Mutations in an antibody Fv against a cupin barrel protein

The target is a Cupin 2 conserved barrel domain-containing protein from Rhodospirillales, possibly a single domain of it: MSVQAYHQSLETKGYDAPVEKTWTPHRLNDTHTHDVDLYLYILDGEMTVSGPGYSTVCRPGDTIEVPGSQDHVEQVGDQGVRFLVATRPAGA

The starting Fv, with its heavy chain (HC) and light chain (LC) each numbered sequentially: VH: QVQLQESGPGLVAPSQSLSITCTVSGFDLAGAFVNWVRQPPGKGLEWLGMIRWNGETYYNSALKSRLSISKDNSKSQVFLKMNSLHTDDTARYYCARQLNNALDYWGQGTTLTVSS VL: DIVLTQSPASLSASVGETVTITCRASGNIEDILAWYQQKQGKSPQLLVYSASNLADGVPSRFSGSGSGTQYSLKINSLQPEDFGSYYCQHNNGLTWTFGGGTKLEIK

Structure prediction before any mutation:
């Protein structure tokens, strides 16, 4: 997906304006949940989002939506990751 | 209630091997990460290793050649093995549940004394 | 690999005082830092995770703060039950590391 398509989809899906983040190599965001739905777009590097019974590798141009209250882990790859993240109220 | 309980041999001779079992309850081990930490008498905390929900293991690099961590999800048990014991391995050994990049529940620990 | 340096190594204070313990990381740890209390003869107990989030059941007189490479644990209105050892901890997907500890003694 292009970054332009990601931005256009934010309004249709009801997400707020995205924030750009950069995380260091090997960073692990341990098992957690959040009160909001997340919508990510990977700009550079790699990040794996996983939970019990699933694992999704996200690379530049990939998107992933993570529902609020869903247990997940985020593992940053060897080169770090730069990405956009948008939020909306859970279950919206 | 989340609980972890370590069970080990107590006293072991040098050059022998250690086996410690961590029995957990109040959470599903198949969805959890578990860490092992030790503490020599009067000293600080030393991380030994961890096992992820999928069974992948990671170890303290200084000890990796002597350590093995495994688990049995159906028995709610995590196992620590350490070979070629030294008197410097005398410590209290803990298992702990990982959550939020922290160890939120610890067992009471079991003391290992390595002595002839 | 990240190294955590705690200071001070030991500290004496009176009941009712406010104390601050620091943890310095050898590189940016992105607020991935936890604090533990260990009373004599007991297991460590989690106080703070993610630099500033208080763990369930921990009294509000404890607080964590910091960013980047510099982090602190503050204890307001020190109580007799607060004496013991305090440890900071960082991890990533490969390794876990603890600070060297701070022993808090009540005067």

Every structure and binding outcome described here comes from computation rather than experiment.

1. The first variant combines HC G31E and HC Q98N. HC Gly31, in CDR-H1, has no stable target contact, while HC Gln98, in CDR-H3, hydrogen-bonds to target Asp30 and lies against it. Predicted binding is reduced relative to the starting baseline. HC Asn98 keeps the hydrogen bond without the packing, and HC Glu31 reaches target Pro52. Other HC contacts form, but LC Asn92 and Gly93 release target His26. The contacts do not single out a cause.

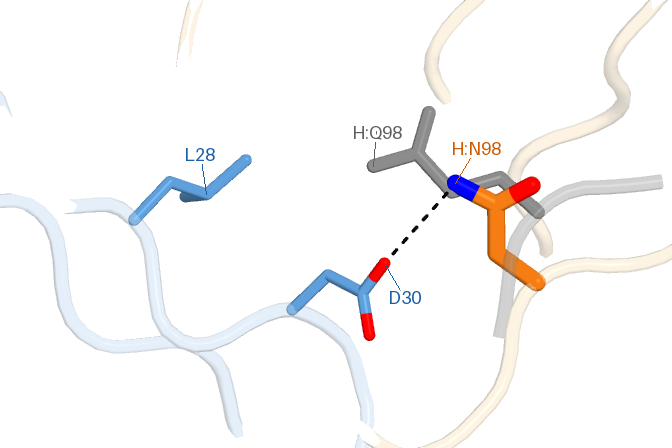
HC Q98N near target Leu28 and Asp30, with the old side chain gray, the new one orange and target residues blue. Dashes in these pictures mark polar contacts in a single prediction; some don't hold up in repeat predictions, and the text doesn't count them.

2. HC N101F replaces a CDR-H3 asparagine that hydrogen-bonds to the backbone of target Leu28 and Asp30, and also engages Asp30 through its own backbone and by packing. The modelled interface deteriorates sharply, leaving no reliable binding pose. A phenyl ring cannot make the amide's hydrogen bonds and is probably too bulky for this polar site.

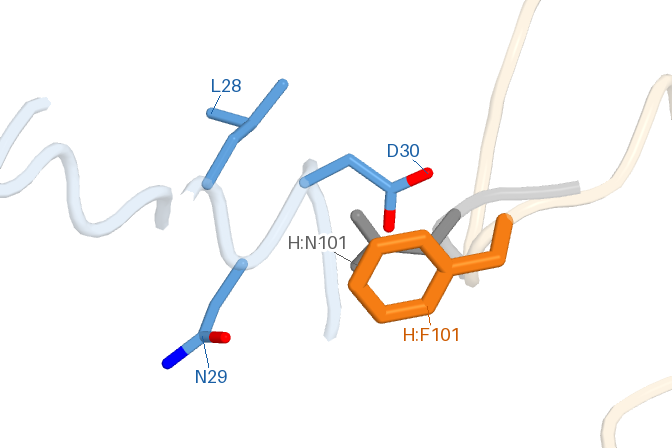
HC N101F beside target Leu28, Asn29 and Asp30.

3. HC F33W is paired with HC N101F. HC Phe33, in CDR-H1, only grazes target Leu28 and Val73, whereas HC Asn101 bonds to the target backbone. This variant is a far poorer predicted binder and cannot be placed with confidence. Since N101F does as much alone, we learn only that the tryptophan does not rescue it.

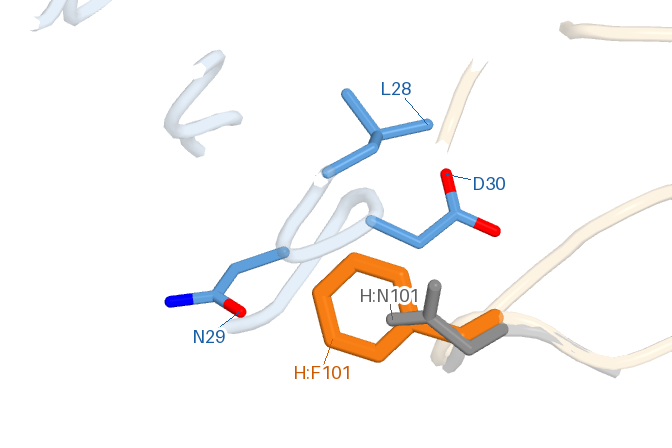
HC N101F, overlaid on the earlier design's pose, with target Leu28, Asn29 and Asp30.

4. HC W53E, L99R and A102G come together. HC Trp53, in CDR-H2, rests on target Ser50 and Val73; in CDR-H3, Leu99 rests on target Thr31 and Ala102 brushes target Asp30. Predicted binding is essentially unchanged, and the baseline stays. HC Arg99 keeps the Thr31 contact and adds a salt bridge to target Asp71, while HC Glu53 and Gly102 hardly meet the target. LC Asn92 and Gly93 lose target His26, and HC Asn101 loses its bond to the Asp30 backbone, so gains and losses may cancel.

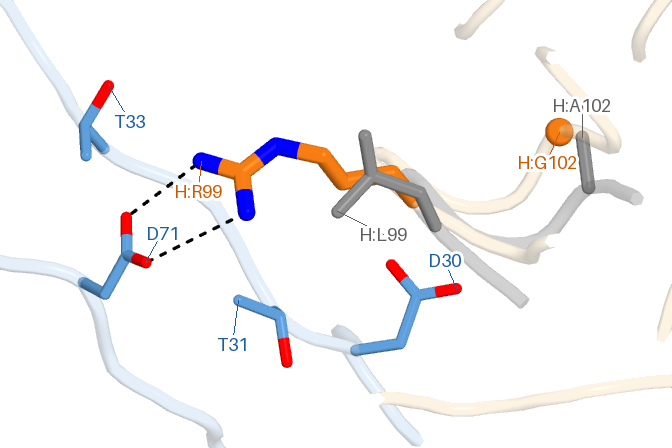
HC L99R and A102G with target Asp30, Thr31, Thr33 and Asp71.

5. The mutations are HC F33Y, HC N101D and LC L94H. HC Phe33 skims target Leu28 and Val73, HC Asn101 bonds to the target backbone, and LC Leu94, in CDR-L3, leans on target His26. The variant comes out far behind in the prediction, without a dependable pose. Aspartate lacks asparagine's side-chain hydrogen-bond donor and would put a negative charge beside target Asp30, a plausible cause, though none of the mutations is isolated.

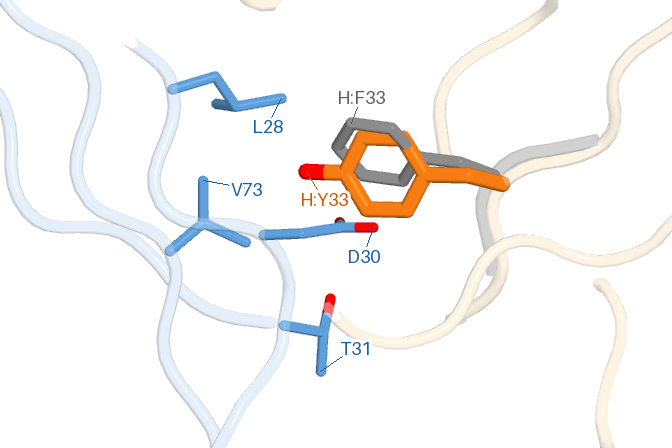
HC F33Y, overlaid on the earlier design's pose, with target Leu28, Asp30, Thr31 and Val73.

6. LC E30D accompanies LC G93D. LC Glu30, in CDR-L1, hydrogen-bonds to the side chain and backbone of target Thr24, forms a salt bridge with target Arg27, and packs against both. LC Gly93, in CDR-L3, makes a backbone-to-backbone hydrogen bond with target His26. The pair is predicted to impair binding. LC Asp30 retains the polar contacts but no longer packs against Arg27, and LC Asp93 adds hydrogen bonds and packing with target His26 and Gln75. Shorter reach at position 30, or the cost of stripping water from a new charge at 93, may outweigh those additions.

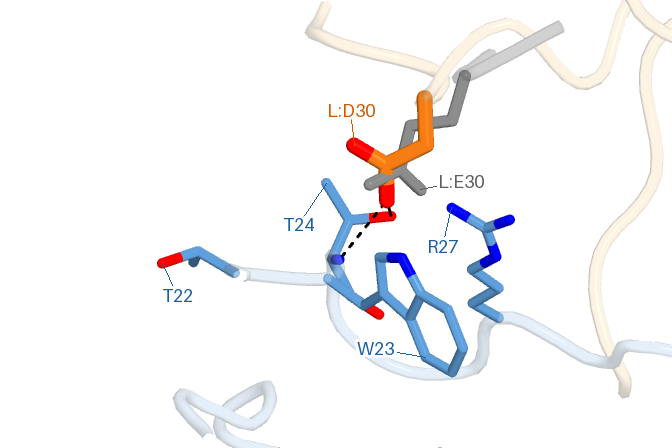
LC E30D with target Thr22, Trp23, Thr24 and Arg27.

7. HC W53F shrinks the aromatic ring that lies on target Ser50 and Val73. The modelled interface improves, and this variant becomes the baseline. HC Phe53 touches target Ser50, Gly51 and Val73 only lightly. HC Phe33 now packs against Val73, while HC Leu99 loosens from target Thr31. Tryptophan's bulk appears unnecessary here, and removing it may let neighbouring residues settle better.

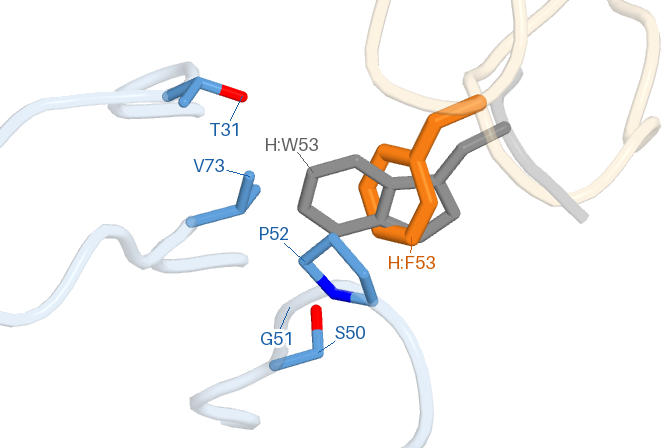
HC W53F with target Thr31, Ser50, Gly51, Pro52 and Val73.

8. LC E30I puts a branched hydrocarbon in place of the glutamate that engages target Thr24 and Arg27. Predicted binding is greatly reduced, and no credible pose emerges. Isoleucine can offer neither the side-chain hydrogen bonds nor the salt bridge, which suggests that this polar attachment is important for positioning the Fv.

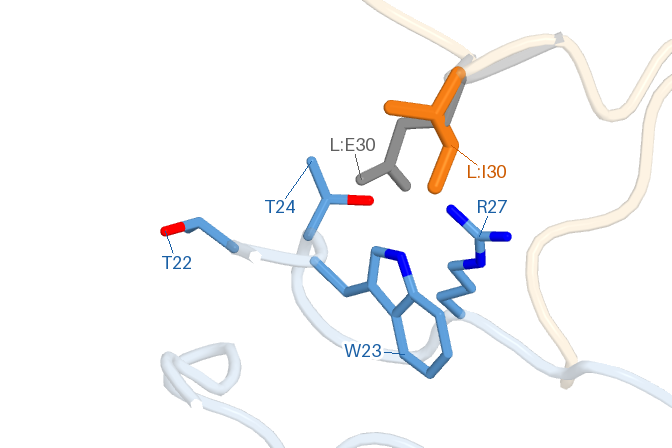
LC E30I, overlaid on the earlier design's pose, with target Thr22, Trp23, Thr24 and Arg27.

9. HC L99F is combined with LC E30G. HC Leu99 now just brushes target Asp30 and Thr31, while LC Glu30 holds target Thr24 and Arg27. The result is a much poorer predicted binder with an uncertain pose. Losing the carboxylate could be sufficient, as in variant 8, so the phenylalanine cannot be judged separately.

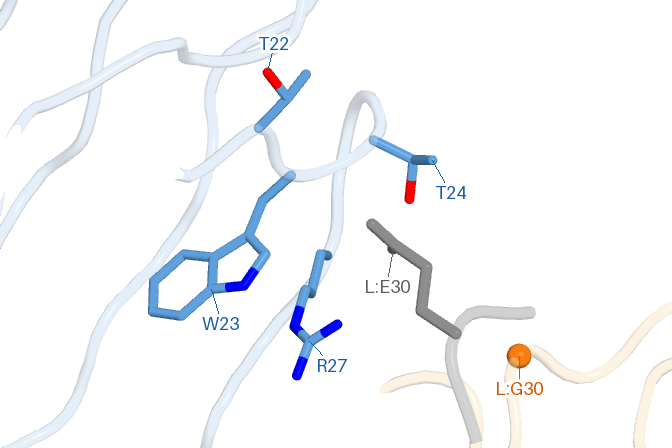
LC E30G with target Thr22, Trp23, Thr24 and Arg27.

10. HC F53Y adds a hydroxyl to the ring that grazes target Ser50, Gly51 and Val73, and LC I32V shortens a CDR-L1 side chain that packs against target Arg27. The modelled interface deteriorates markedly. HC Tyr53 keeps only a faint contact with Ser50, LC Val32 scarcely reaches Arg27, and LC Asn92 and Gly93 let go of target His26. Weaker LC packing may contribute, but the tyrosine could also be responsible.

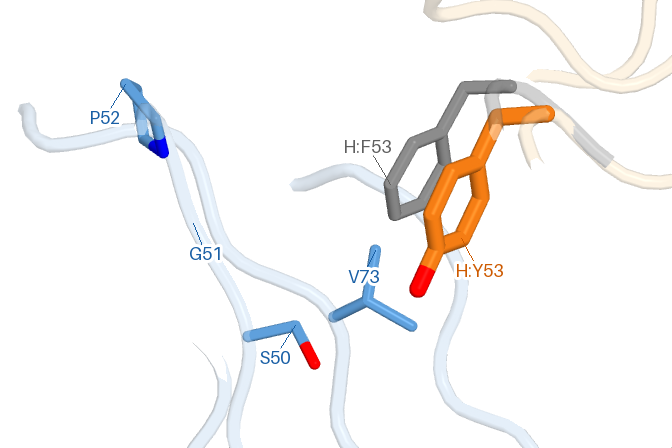
HC F53Y with target Ser50, Gly51, Pro52 and Val73.

11. This variant carries HC G31N, HC F33W and LC E30F. HC Gly31 has no lasting contact, HC Phe33 sits against target Val73, and LC Glu30 binds target Thr24 and Arg27. In the prediction it falls far behind, with no trustworthy pose. Removal of the LC acid is again a likely explanation and obscures any effect of the HC mutations.

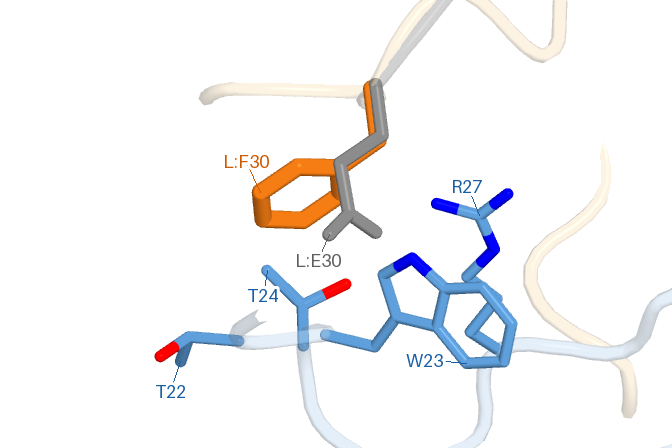
LC E30F, overlaid on the earlier design's pose, with target Thr22, Trp23, Thr24 and Arg27.

12. HC F33Y, LC I32Y and LC G93Q alter residues that contact target Val73, Arg27 and the His26 backbone, respectively. Together they are predicted to impair binding severely, and the Fv's placement becomes uncertain. Every mutation adds bulk at the interface, so crowding is a reasonable guess, although its location is unknown.

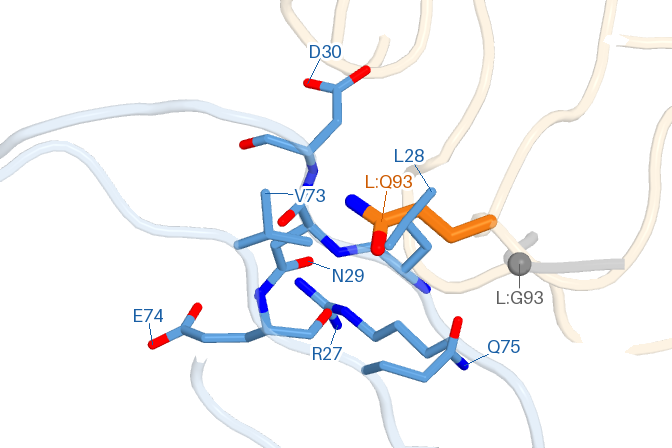
LC G93Q, overlaid on the earlier design's pose, with target Arg27 to Asp30 and Val73 to Gln75.

13. HC L99R returns, now with LC G93S. HC Leu99 makes marginal contact with target Asp30 and Thr31, and LC Gly93 bonds through its backbone to target His26. Predicted binding is improved, and both mutations enter the baseline. HC Arg99 lies along Thr31 and forms a salt bridge with target Asp71. LC Ser93 preserves the backbone bond and adds hydrogen bonds to the His26 backbone and target Gln75. HC Asn100 also gains a backbone bond with Thr31. Both new side chains seem to find complementary partners, and the credit cannot be divided.

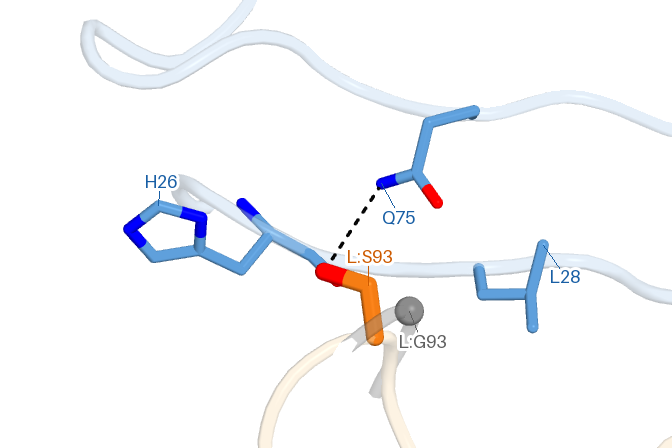
LC G93S with target His26, Leu28 and Gln75.

14. HC F33I, HC N100M and LC L94P are introduced together. HC Phe33 packs against target Asp30 and Val73, the backbone of HC Asn100 hydrogen-bonds to target Asp30 and Thr31, and LC Leu94 rests on target His26. The variant is a far poorer predicted binder, lacking any convincing pose. Proline could distort CDR-L3, isoleucine removes a flat packing surface, and methionine might reshape CDR-H3; these possibilities remain unresolved.

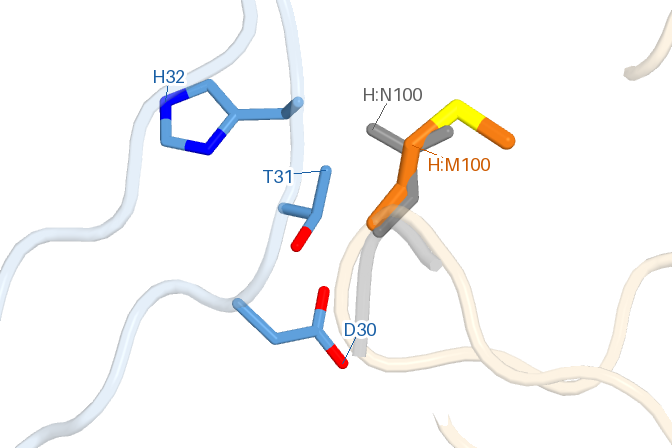
HC N100M with target Asp30, Thr31 and His32.

15. HC R52N is paired with LC I32L. In this baseline HC Arg52, in CDR-H2, only skims target Leu28 and Gln75, while LC Ile32 packs against target Arg27. Predicted binding is about the same, so neither mutation is kept. LC Leu32 maintains the packing, HC Asn52 has no stable contact, and LC Ser93 loses its bond to Gln75. An equally sized aliphatic residue apparently serves at LC 32, and the arginine seems dispensable in this setting.

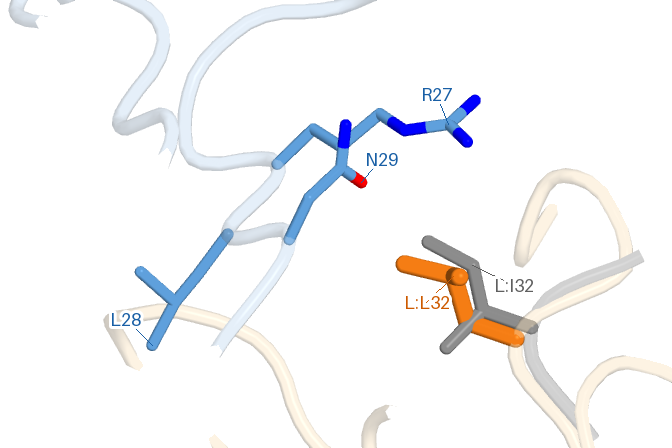
LC I32L with target Arg27, Leu28 and Asn29.

16. The mutations are HC Q98R, LC E30D and LC N91P. HC Gln98 hydrogen-bonds to target Asp30 and packs against it, LC Glu30 grips target Thr24 and Arg27, and LC Asn91, in CDR-L3, grazes target Leu28 and Asp30. The modelled interface deteriorates greatly, even though HC Arg98 forms a salt bridge with target Asp30. LC Asp30 loses the Thr24 backbone bond and the Arg27 packing, LC Pro91 makes no stable contact, and LC Ser93 loses its backbone-to-backbone bond with target His26. A shortened acid and a proline-constrained loop may both loosen the light chain's hold.

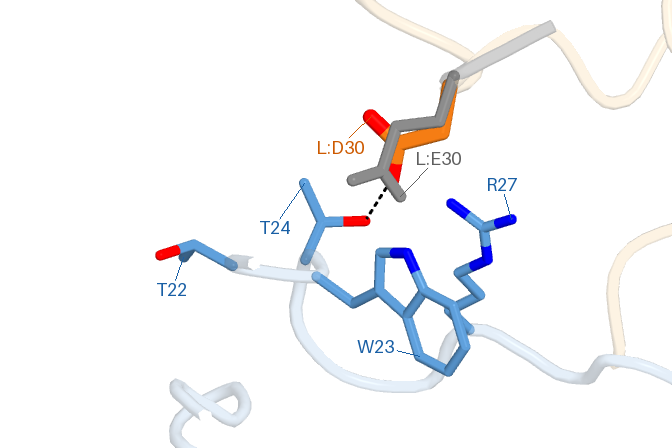
LC E30D with target Thr22, Trp23, Thr24 and Arg27.

17. HC F53P, Y58T and Q98S make three side chains smaller. HC Phe53 now packs against target Gly51 and Val73, HC Tyr58 in CDR-H2 has no stable contact, and HC Gln98 bonds to and lies against target Asp30. The variant comes out ahead in the prediction and becomes the baseline. HC Ser98 retains the hydrogen bond, while HC Pro53 and Thr58 stay clear of the target. HC Phe33 gains packing on target Leu28, and HC Asn101 loses its packing on Asp30. The contacts do not readily explain the gain; a better-shaped CDR-H2 is one possibility.

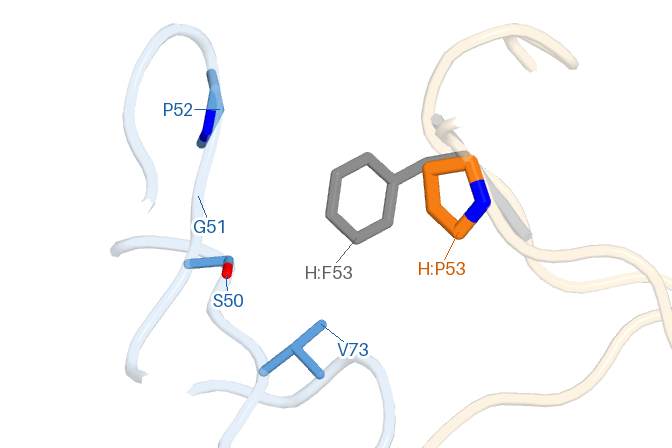
HC F53P with target Ser50, Gly51, Pro52 and Val73.

18. LC I32A and LC S93G trim the residue that packs against target Arg27 and the one that hydrogen-bonds to target His26 and Gln75. Predicted binding is reduced, and the baseline stands. LC Ala32 loses contact, LC Gly93 merely brushes target His26 and Leu28, and LC Glu30 gives up its Thr24 backbone bond and Arg27 packing. This suggests that the two side chains, singly or together, help to seat their neighbour as well.

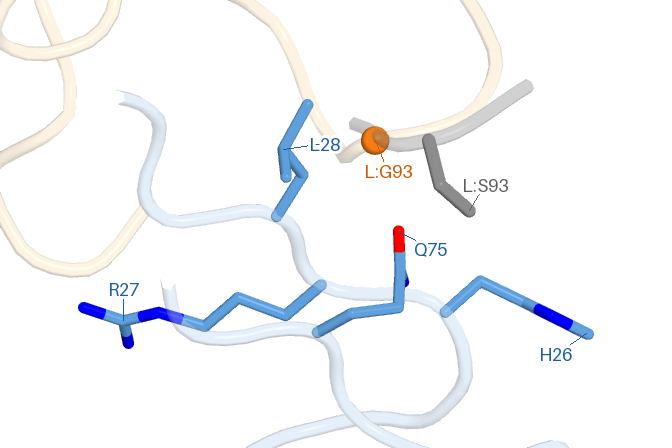
LC S93G with target His26, Arg27, Leu28 and Gln75.

The best design is variant 17, a far better predicted binder than the start, with a confidently modelled interface. It carries HC W53P, Y58T, Q98S and L99R, together with LC G93S: VH: QVQLQESGPGLVAPSQSLSITCTVSGFDLAGAFVNWVRQPPGKGLEWLGMIRPNGETTYNSALKSRLSISKDNSKSQVFLKMNSLHTDDTARYYCARSRNNALDYWGQGTTLTVSS VL: DIVLTQSPASLSASVGETVTITCRASGNIEDILAWYQQKQGKSPQLLVYSASNLADGVPSRFSGSGSGTQYSLKINSLQPEDFGSYYCQHNNSLTWTFGGGTKLEIK

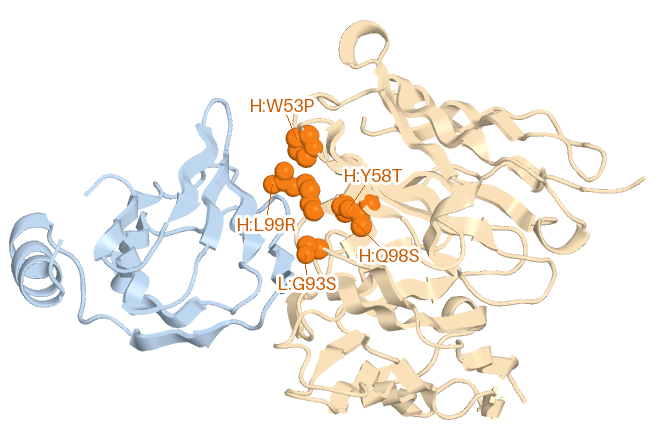
The final complex, with the target pale blue, the binder pale orange and side chains that differ from the start as orange spheres.

The predictions favor a binder that follows the target from Thr24 to Thr31 with well-placed polar groups. Single mutations give the clearest evidence at two positions: glutamate at LC 30, facing target Thr24 and Arg27, and asparagine at HC 101, bonding to the backbone of target Leu28 and Asp30. Around target Asp30 and Thr31, the favored CDR-H3 also supplies a small hydrogen-bonding side chain at HC 98, the backbone of HC Asn100, and an arginine at HC 99 that reaches target Asp71. Serine at LC 93 suits target His26 and Gln75, and HC Arg52 also bonds to Gln75, though it appears less important.

For packing, the predictions favor isoleucine or leucine at LC 32 against target Arg27, LC Leu94 against target His26, and HC Phe33 against target Leu28, Asp30 and Val73. The last two are replaced only in combinations, so their case is less certain. HC 53 needs neither a large ring nor direct contact.

The mutations to avoid are those that remove the acid at LC 30 or the amide at HC 101. Variants that shorten LC 30 or LC 32, or put proline into CDR-L3, also fare worse in the predictions, although always alongside other mutations. A new salt bridge or hydrogen bond is no assurance of better predicted binding, especially when existing contacts are lost with it.